Client: The target is a MutT/nudix family transporter protein from Legionella. Its site mixes greasy side chains with charged ones and exposed backbone. How does a binder cover the first without stranding the polar groups?

The target sequence: MSTQSAVIVLHDQETDSIVLTKRSAHLNHHPGEICFPGGRWEAQDSSLWFTALRELKEELAIDSTRVQLIDHLQPEITLNNVIIYPWLASIANIKPYAMNKNEVDEVILLPMQEVKKMDNYCSIFLEKNGRSFESCRYIPGNYFVWGATARIMKQLTQNLF

The starting minibinder, 63 residues long: MNKYLTFKELLEAIIEQMEKNPNVKVGLGDFTLEELEEWYKDDEEKKELIKKLRELYEKIENQ

Computed backbone of the complex, before any changes:
Amino acid sequence: MSTQSAVIVLHDQETDSIVLTKRSAHLNHHPGEICFPGGRWEAQDSSLWFTALRELKEELAIDSTRVQLIDHLQPEITLNNVIIYPWLASIANIKPYAMNKNEVDEVILLPMQEVKKMDNYCSIFLEKNGRSFESCRYIPGNYFVWGATARIMKQLTQNLF
Amino acid sequence: MNKYLTFKELLEAIIEQMEKNPNVKVGLGDFTLEELEEWYKDDEEKKELIKKLRELYEKIENQ
């Protein structure tokens, strides 16, 4: 039985960027990870979309009334069997926001024009016990964005909206 | 031209980035550090790289 998580692929219209966060270096799990706002499904969540909105508010203090759902993207399964359900959404302007400093060290805006370029991704091949697994990395900038986050970003190169 | 990295090369790049920026953790994608250690516990080549990652993470935590 795989763990379910939701993330919000949030398009900031003011800057024409997608919104990522860098997780606090002090967190016990995935410190320093660059990822979409989001988290694990919890029993009080009425849907995985509500999971994504709850986590967005917790991490950045962005109220759900500011967010427009556009569509879902394809789920990605991590190499450790977490299923991530990505929700494509928009906001006119992410400002104002307030980082929850216990959870987030940095808000990172990546230009949608660059995110949509297939050439900005490279394949990563992992080998374990004679089996090969494929993931990817987003190349531009001084950020290490790879794994499920980069695989979700790569879907934007293939799906116009 | 298709671009690719082996996972060893990715781990080396992460280590290099953290050595250049010793106050900044670099995330491990699909893995926590503990999961990565378990995933490759019997792979001597990658085990040594992951041990280095652990040391770098702990150095940041102790600052």

Consultant: The structures and outcomes I describe come from computation, so they are plausible but unmeasured. The binder's short strand pairs with the target's S123 and F125, its first helix covers target F144 and W146, and the following loop runs past target E33 and L79. Substitutions always refer to the binder, and each candidate is compared with the running best it is built on.

Client: What does L28I do in that loop?

Consultant: Predicted binding is greatly reduced. The leucine's backbone hydrogen-bonds to target E33, whereas the isoleucine candidate cannot be placed reliably. Branching close to the backbone may distort the loop.

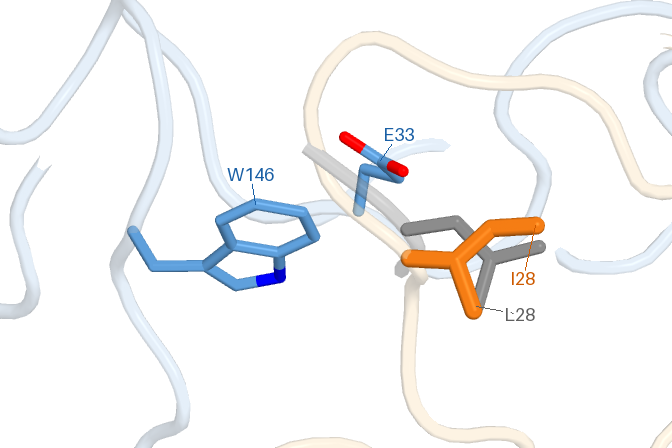
L28I beside target E33 and W146, with the old side chain gray, the new one orange and target residues blue. In every panel, a dashed line is a polar contact in that particular model; the description keeps to bonds found in a majority of the models.

Client: And Y4K/L10F/K25M/N62K?

Consultant: It is expected to be a weaker binder. In the strand, lysine loses the tyrosine's contact with target S123. Loop methionine trades a hydrogen bond to target A25 for contact with G32. Position 10 keeps its partners and 62 has no lasting ones. No single substitution can be blamed.

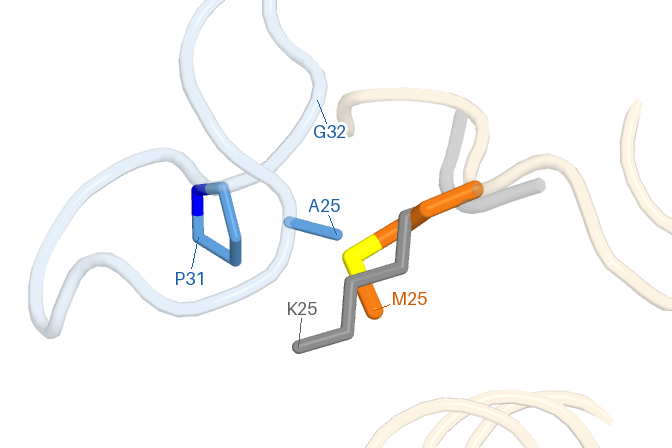
K25M with target A25, P31 and G32.

Client: What about F31V, further along the loop?

Consultant: That is a predicted loss. Phenylalanine lies against target L79, L126 and W146, while the smaller valine reaches only L79 and loses a backbone hydrogen bond to target H30.

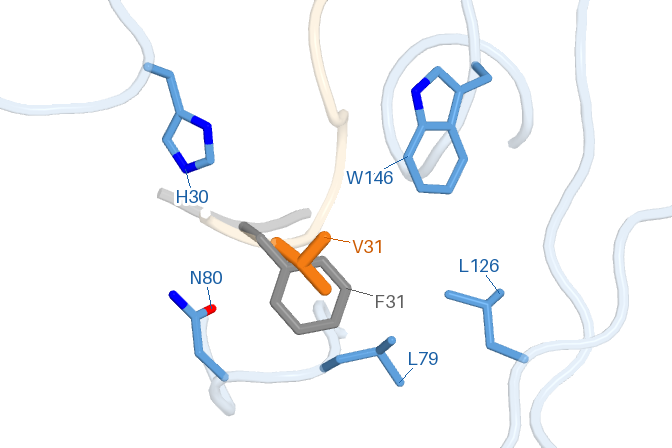
F31V among target H30, L79, L126 and W146.

Client: How does L10H fare in the first helix?

Consultant: Predicted binding is improved, and this becomes the running best. Histidine keeps leucine's contacts with target I124, F144 and W146 and adds R137. A flat, polar ring plausibly suits this boundary between nonpolar surface and charge.

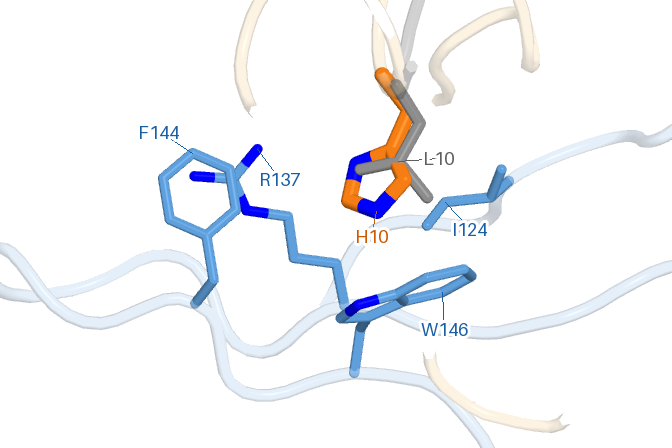
L10H with target I124, R137, F144 and W146.

Client: And H10E at the same position?

Consultant: It is predicted to impair binding severely. Histidine's contacts give way to no dependable bound arrangement. Despite the nearby target R137, burying a carboxylate among nonpolar side chains probably costs too much.

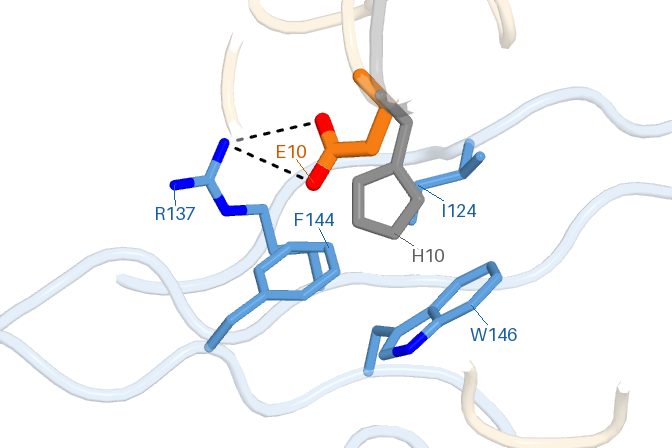
H10E near target I124, R137, F144 and W146.

Client: What happens with F31Y?

Consultant: Predicted binding is reduced. Tyrosine retains target L79 and L126 and also meets W146, but the binder's neighbouring D30 loses its hold on L79. Accommodating the hydroxyl may shift the loop.

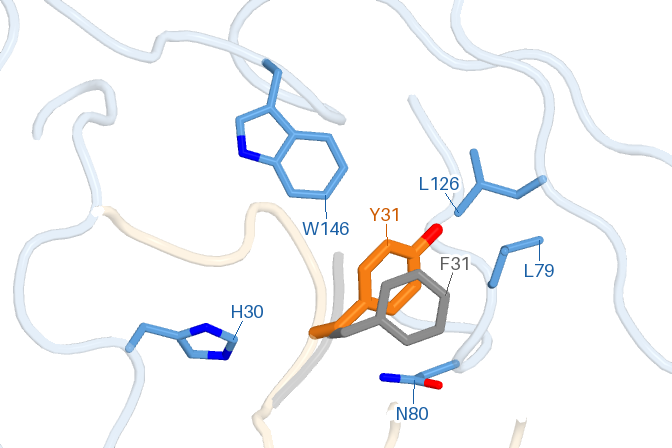
F31Y among target H30, L79, L126 and W146.

Client: Back in the first helix, what of Q17I?

Consultant: A large loss is predicted. Both residues touch target F144, so that contact doesn't explain it, though the binder's loop loses backbone hydrogen bonds to target K22 and N80.

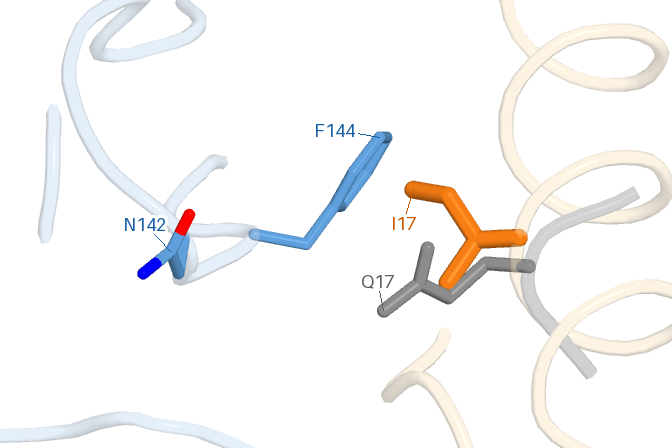
Q17I beside target N142 and F144.

Client: And Q17Y?

Consultant: This one is expected to be a stronger binder and is carried forward. Tyrosine also rests on target F144, and binder L5 gains target I124, although the bond to target K22 is lost again. An aromatic ring may simply match F144 better.

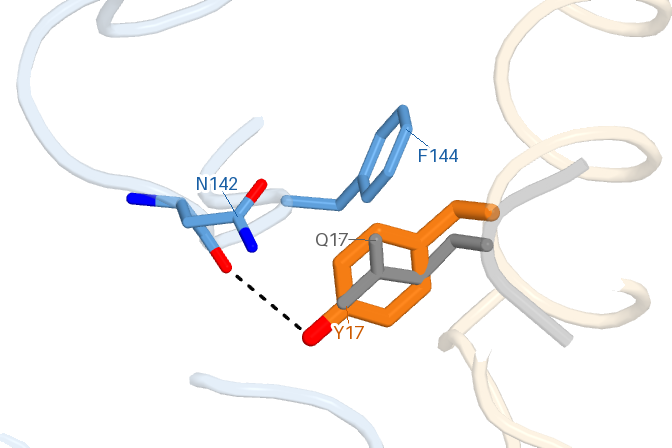
Q17Y beside target N142 and F144.

Client: What comes of N2K/A13E/K25M/F31L?

Consultant: The set is predicted to improve binding and joins the running best. In the first helix, glutamate keeps alanine's contact with target F144 and adds a salt bridge to R137, which now also hydrogen-bonds to binder H10. Methionine gives up the hydrogen bond to target A25, but touches G32 and restores the backbone bond to K22. Leucine meets target L79 and N80 instead of L79 and L126, and the new lysine only grazes target C122. The network around R137 is an appealing explanation, but the credit cannot be divided.

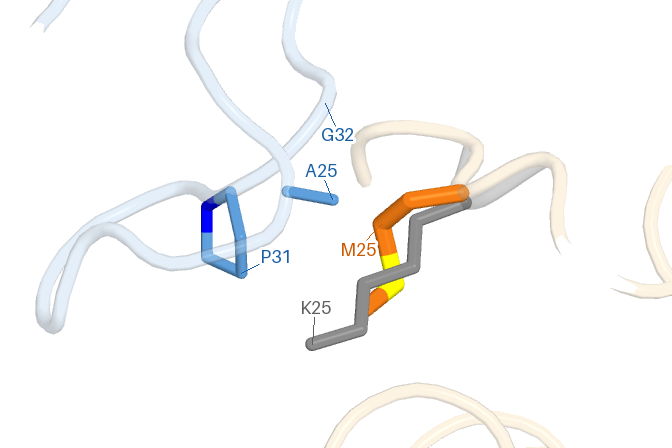
K25M against target A25, P31 and G32.

Client: How about Y4K/Y17F/N23G/E44P?

Consultant: Predicted binding is essentially unchanged, so the running best stands. Position 4 loses target S123, while 23 and 44 make no lasting target contact. Phenylalanine still covers target F144, suggesting that the hydroxyl at 17 is dispensable.

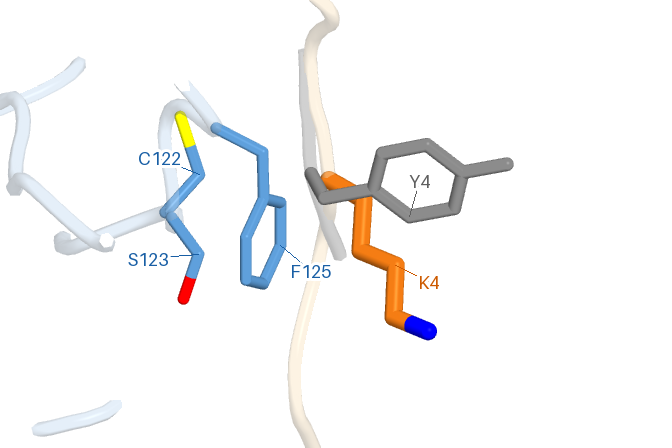
Y4K with target C122, S123 and F125.

Client: And Y4K/H10F/V26I/W39F?

Consultant: Together they are predicted to impair binding. Phenylalanine at 10 cannot make histidine's hydrogen bond to target R137. In the second helix, the smaller ring at 39 keeps target K128 but loses L79 and F133. Position 4 again loses target S123, and 26 stays on target F144. Either ring change could matter.

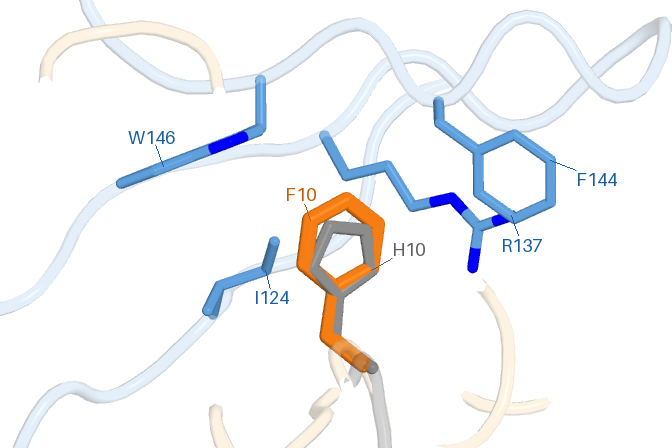
H10F with target I124, R137, F144 and W146.

Client: What does L5I do in the strand?

Consultant: It leaves predicted binding about level and is not kept. Isoleucine holds target I124 and the backbone bond to S123, while losing C122 and the backbone bond to F125, apparently at little cost.

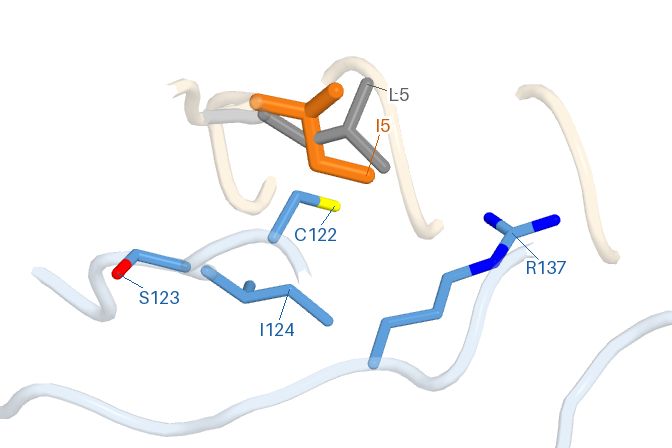
L5I near target C122, S123 and I124.

Client: What about D30F in the loop?

Consultant: A weaker binder is expected. Aspartate forms a salt bridge with target R151 and hydrogen-bonds to the backbone of L79 and A148. Phenylalanine finds new contacts with target H30, E33 and C35, which seemingly cannot repay those polar interactions.

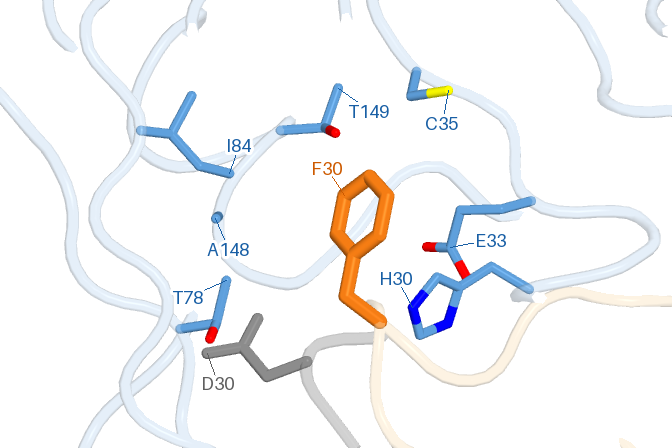
D30F among target H30, E33, C35, T78 and A148.

Client: And Y4K/I15V/V24E/D42E?

Consultant: No real change is predicted, and the running best stays. Lysine keeps target F125 without S123. Before and after, position 24 only brushes target K22, and 15 and 42 have no persistent target partner.

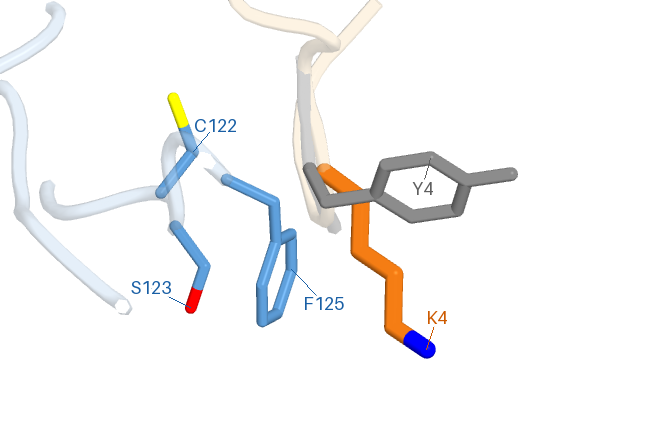
Y4K beside target C122, S123 and F125.

Client: How does L5M/E13D/M25K/E35W compare?

Consultant: Predicted binding is reduced. Methionine reaches target R137 but loses the backbone bond to F125, aspartate preserves the salt bridge, and lysine loses target K22 and G32. In the second helix, tryptophan exchanges a hydrogen bond to target N80 for contact with L79, L126 and F133. Binder D30 also loses bonds to target N80 and A148, so several causes are possible.

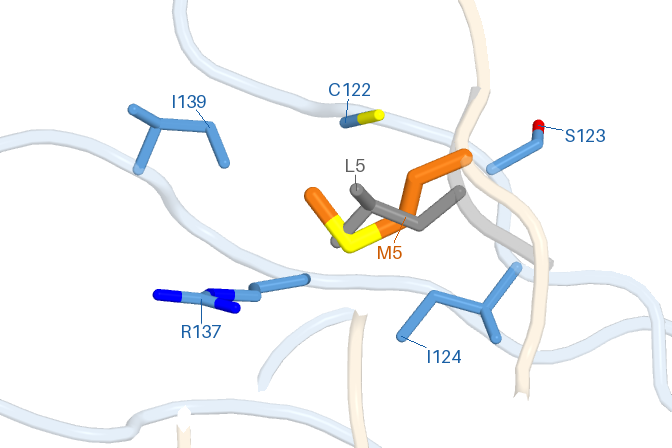
L5M with target C122, S123, I124 and R137.

Client: What of K2E/I14V/L28V/L31M?

Consultant: That combination brings a predicted loss. Position 2 drifts off target C122, and methionine keeps target L79 but not N80. The valines preserve contact with target F144 at 14 and the backbone bond to target E33 at 28. Branching at 28 is again suspect, though not isolated here.

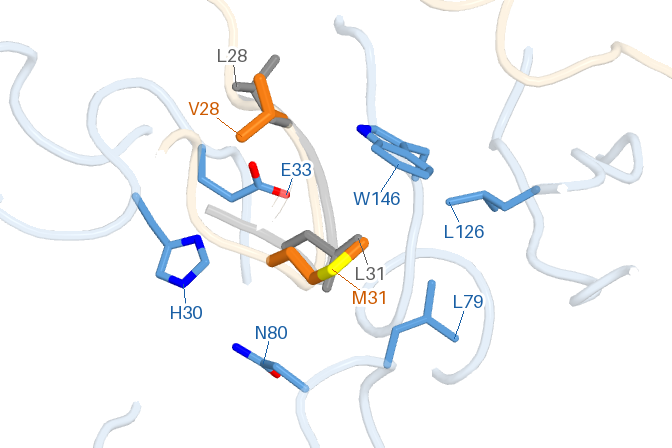
L31M and L28V near target H30, E33, L79 and N80.

Client: And H10E/M25Y/G27Y/E35N?

Consultant: It is expected to be a far weaker binder. The old residues engage target R137, P31, G32 and N80, respectively, but no trustworthy complex emerges for their replacements. H10E is damaging alone, and replacing glycine with tyrosine may also crowd the loop.

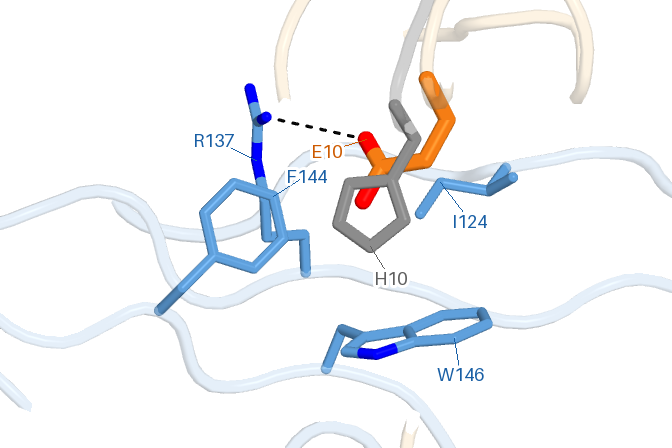
H10E among target I124, R137, F144 and W146.

Client: Which design comes out best overall?

Consultant: The one carrying N2K/L10H/A13E/Q17Y/K25M/F31L. Its predicted binding is greatly improved over the start, and its interface is modelled with confidence.

Its sequence: MKKYLTFKEHLEEIIEYMEKNPNVMVGLGDLTLEELEEWYKDDEEKKELIKKLRELYEKIENQ

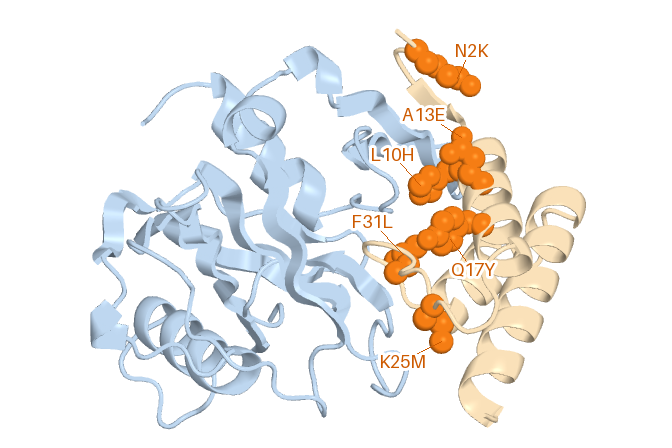
The final complex, with the target pale blue, the binder pale orange and side chains that differ from the start as orange spheres.

Client: So what does this target want from a binder?

Consultant: The predictions favor a strand paired with target S123 and F125, followed by a helix covering I124, F144 and W146. On that helix they favor histidine at 10 and an aromatic ring at 17, with an acidic residue at 13 plausibly helping to engage target R137. In the binder's loop they favor L28 and a D30 that pairs with target R151. Binder M25, L31, E35 and W39 belong to the best design, though the evidence for each comes only from combined substitutions.

They argue against glutamate at 10, isoleucine at 17 or 28, valine or tyrosine at 31, and trading the polar bonds at 30 for aromatic bulk.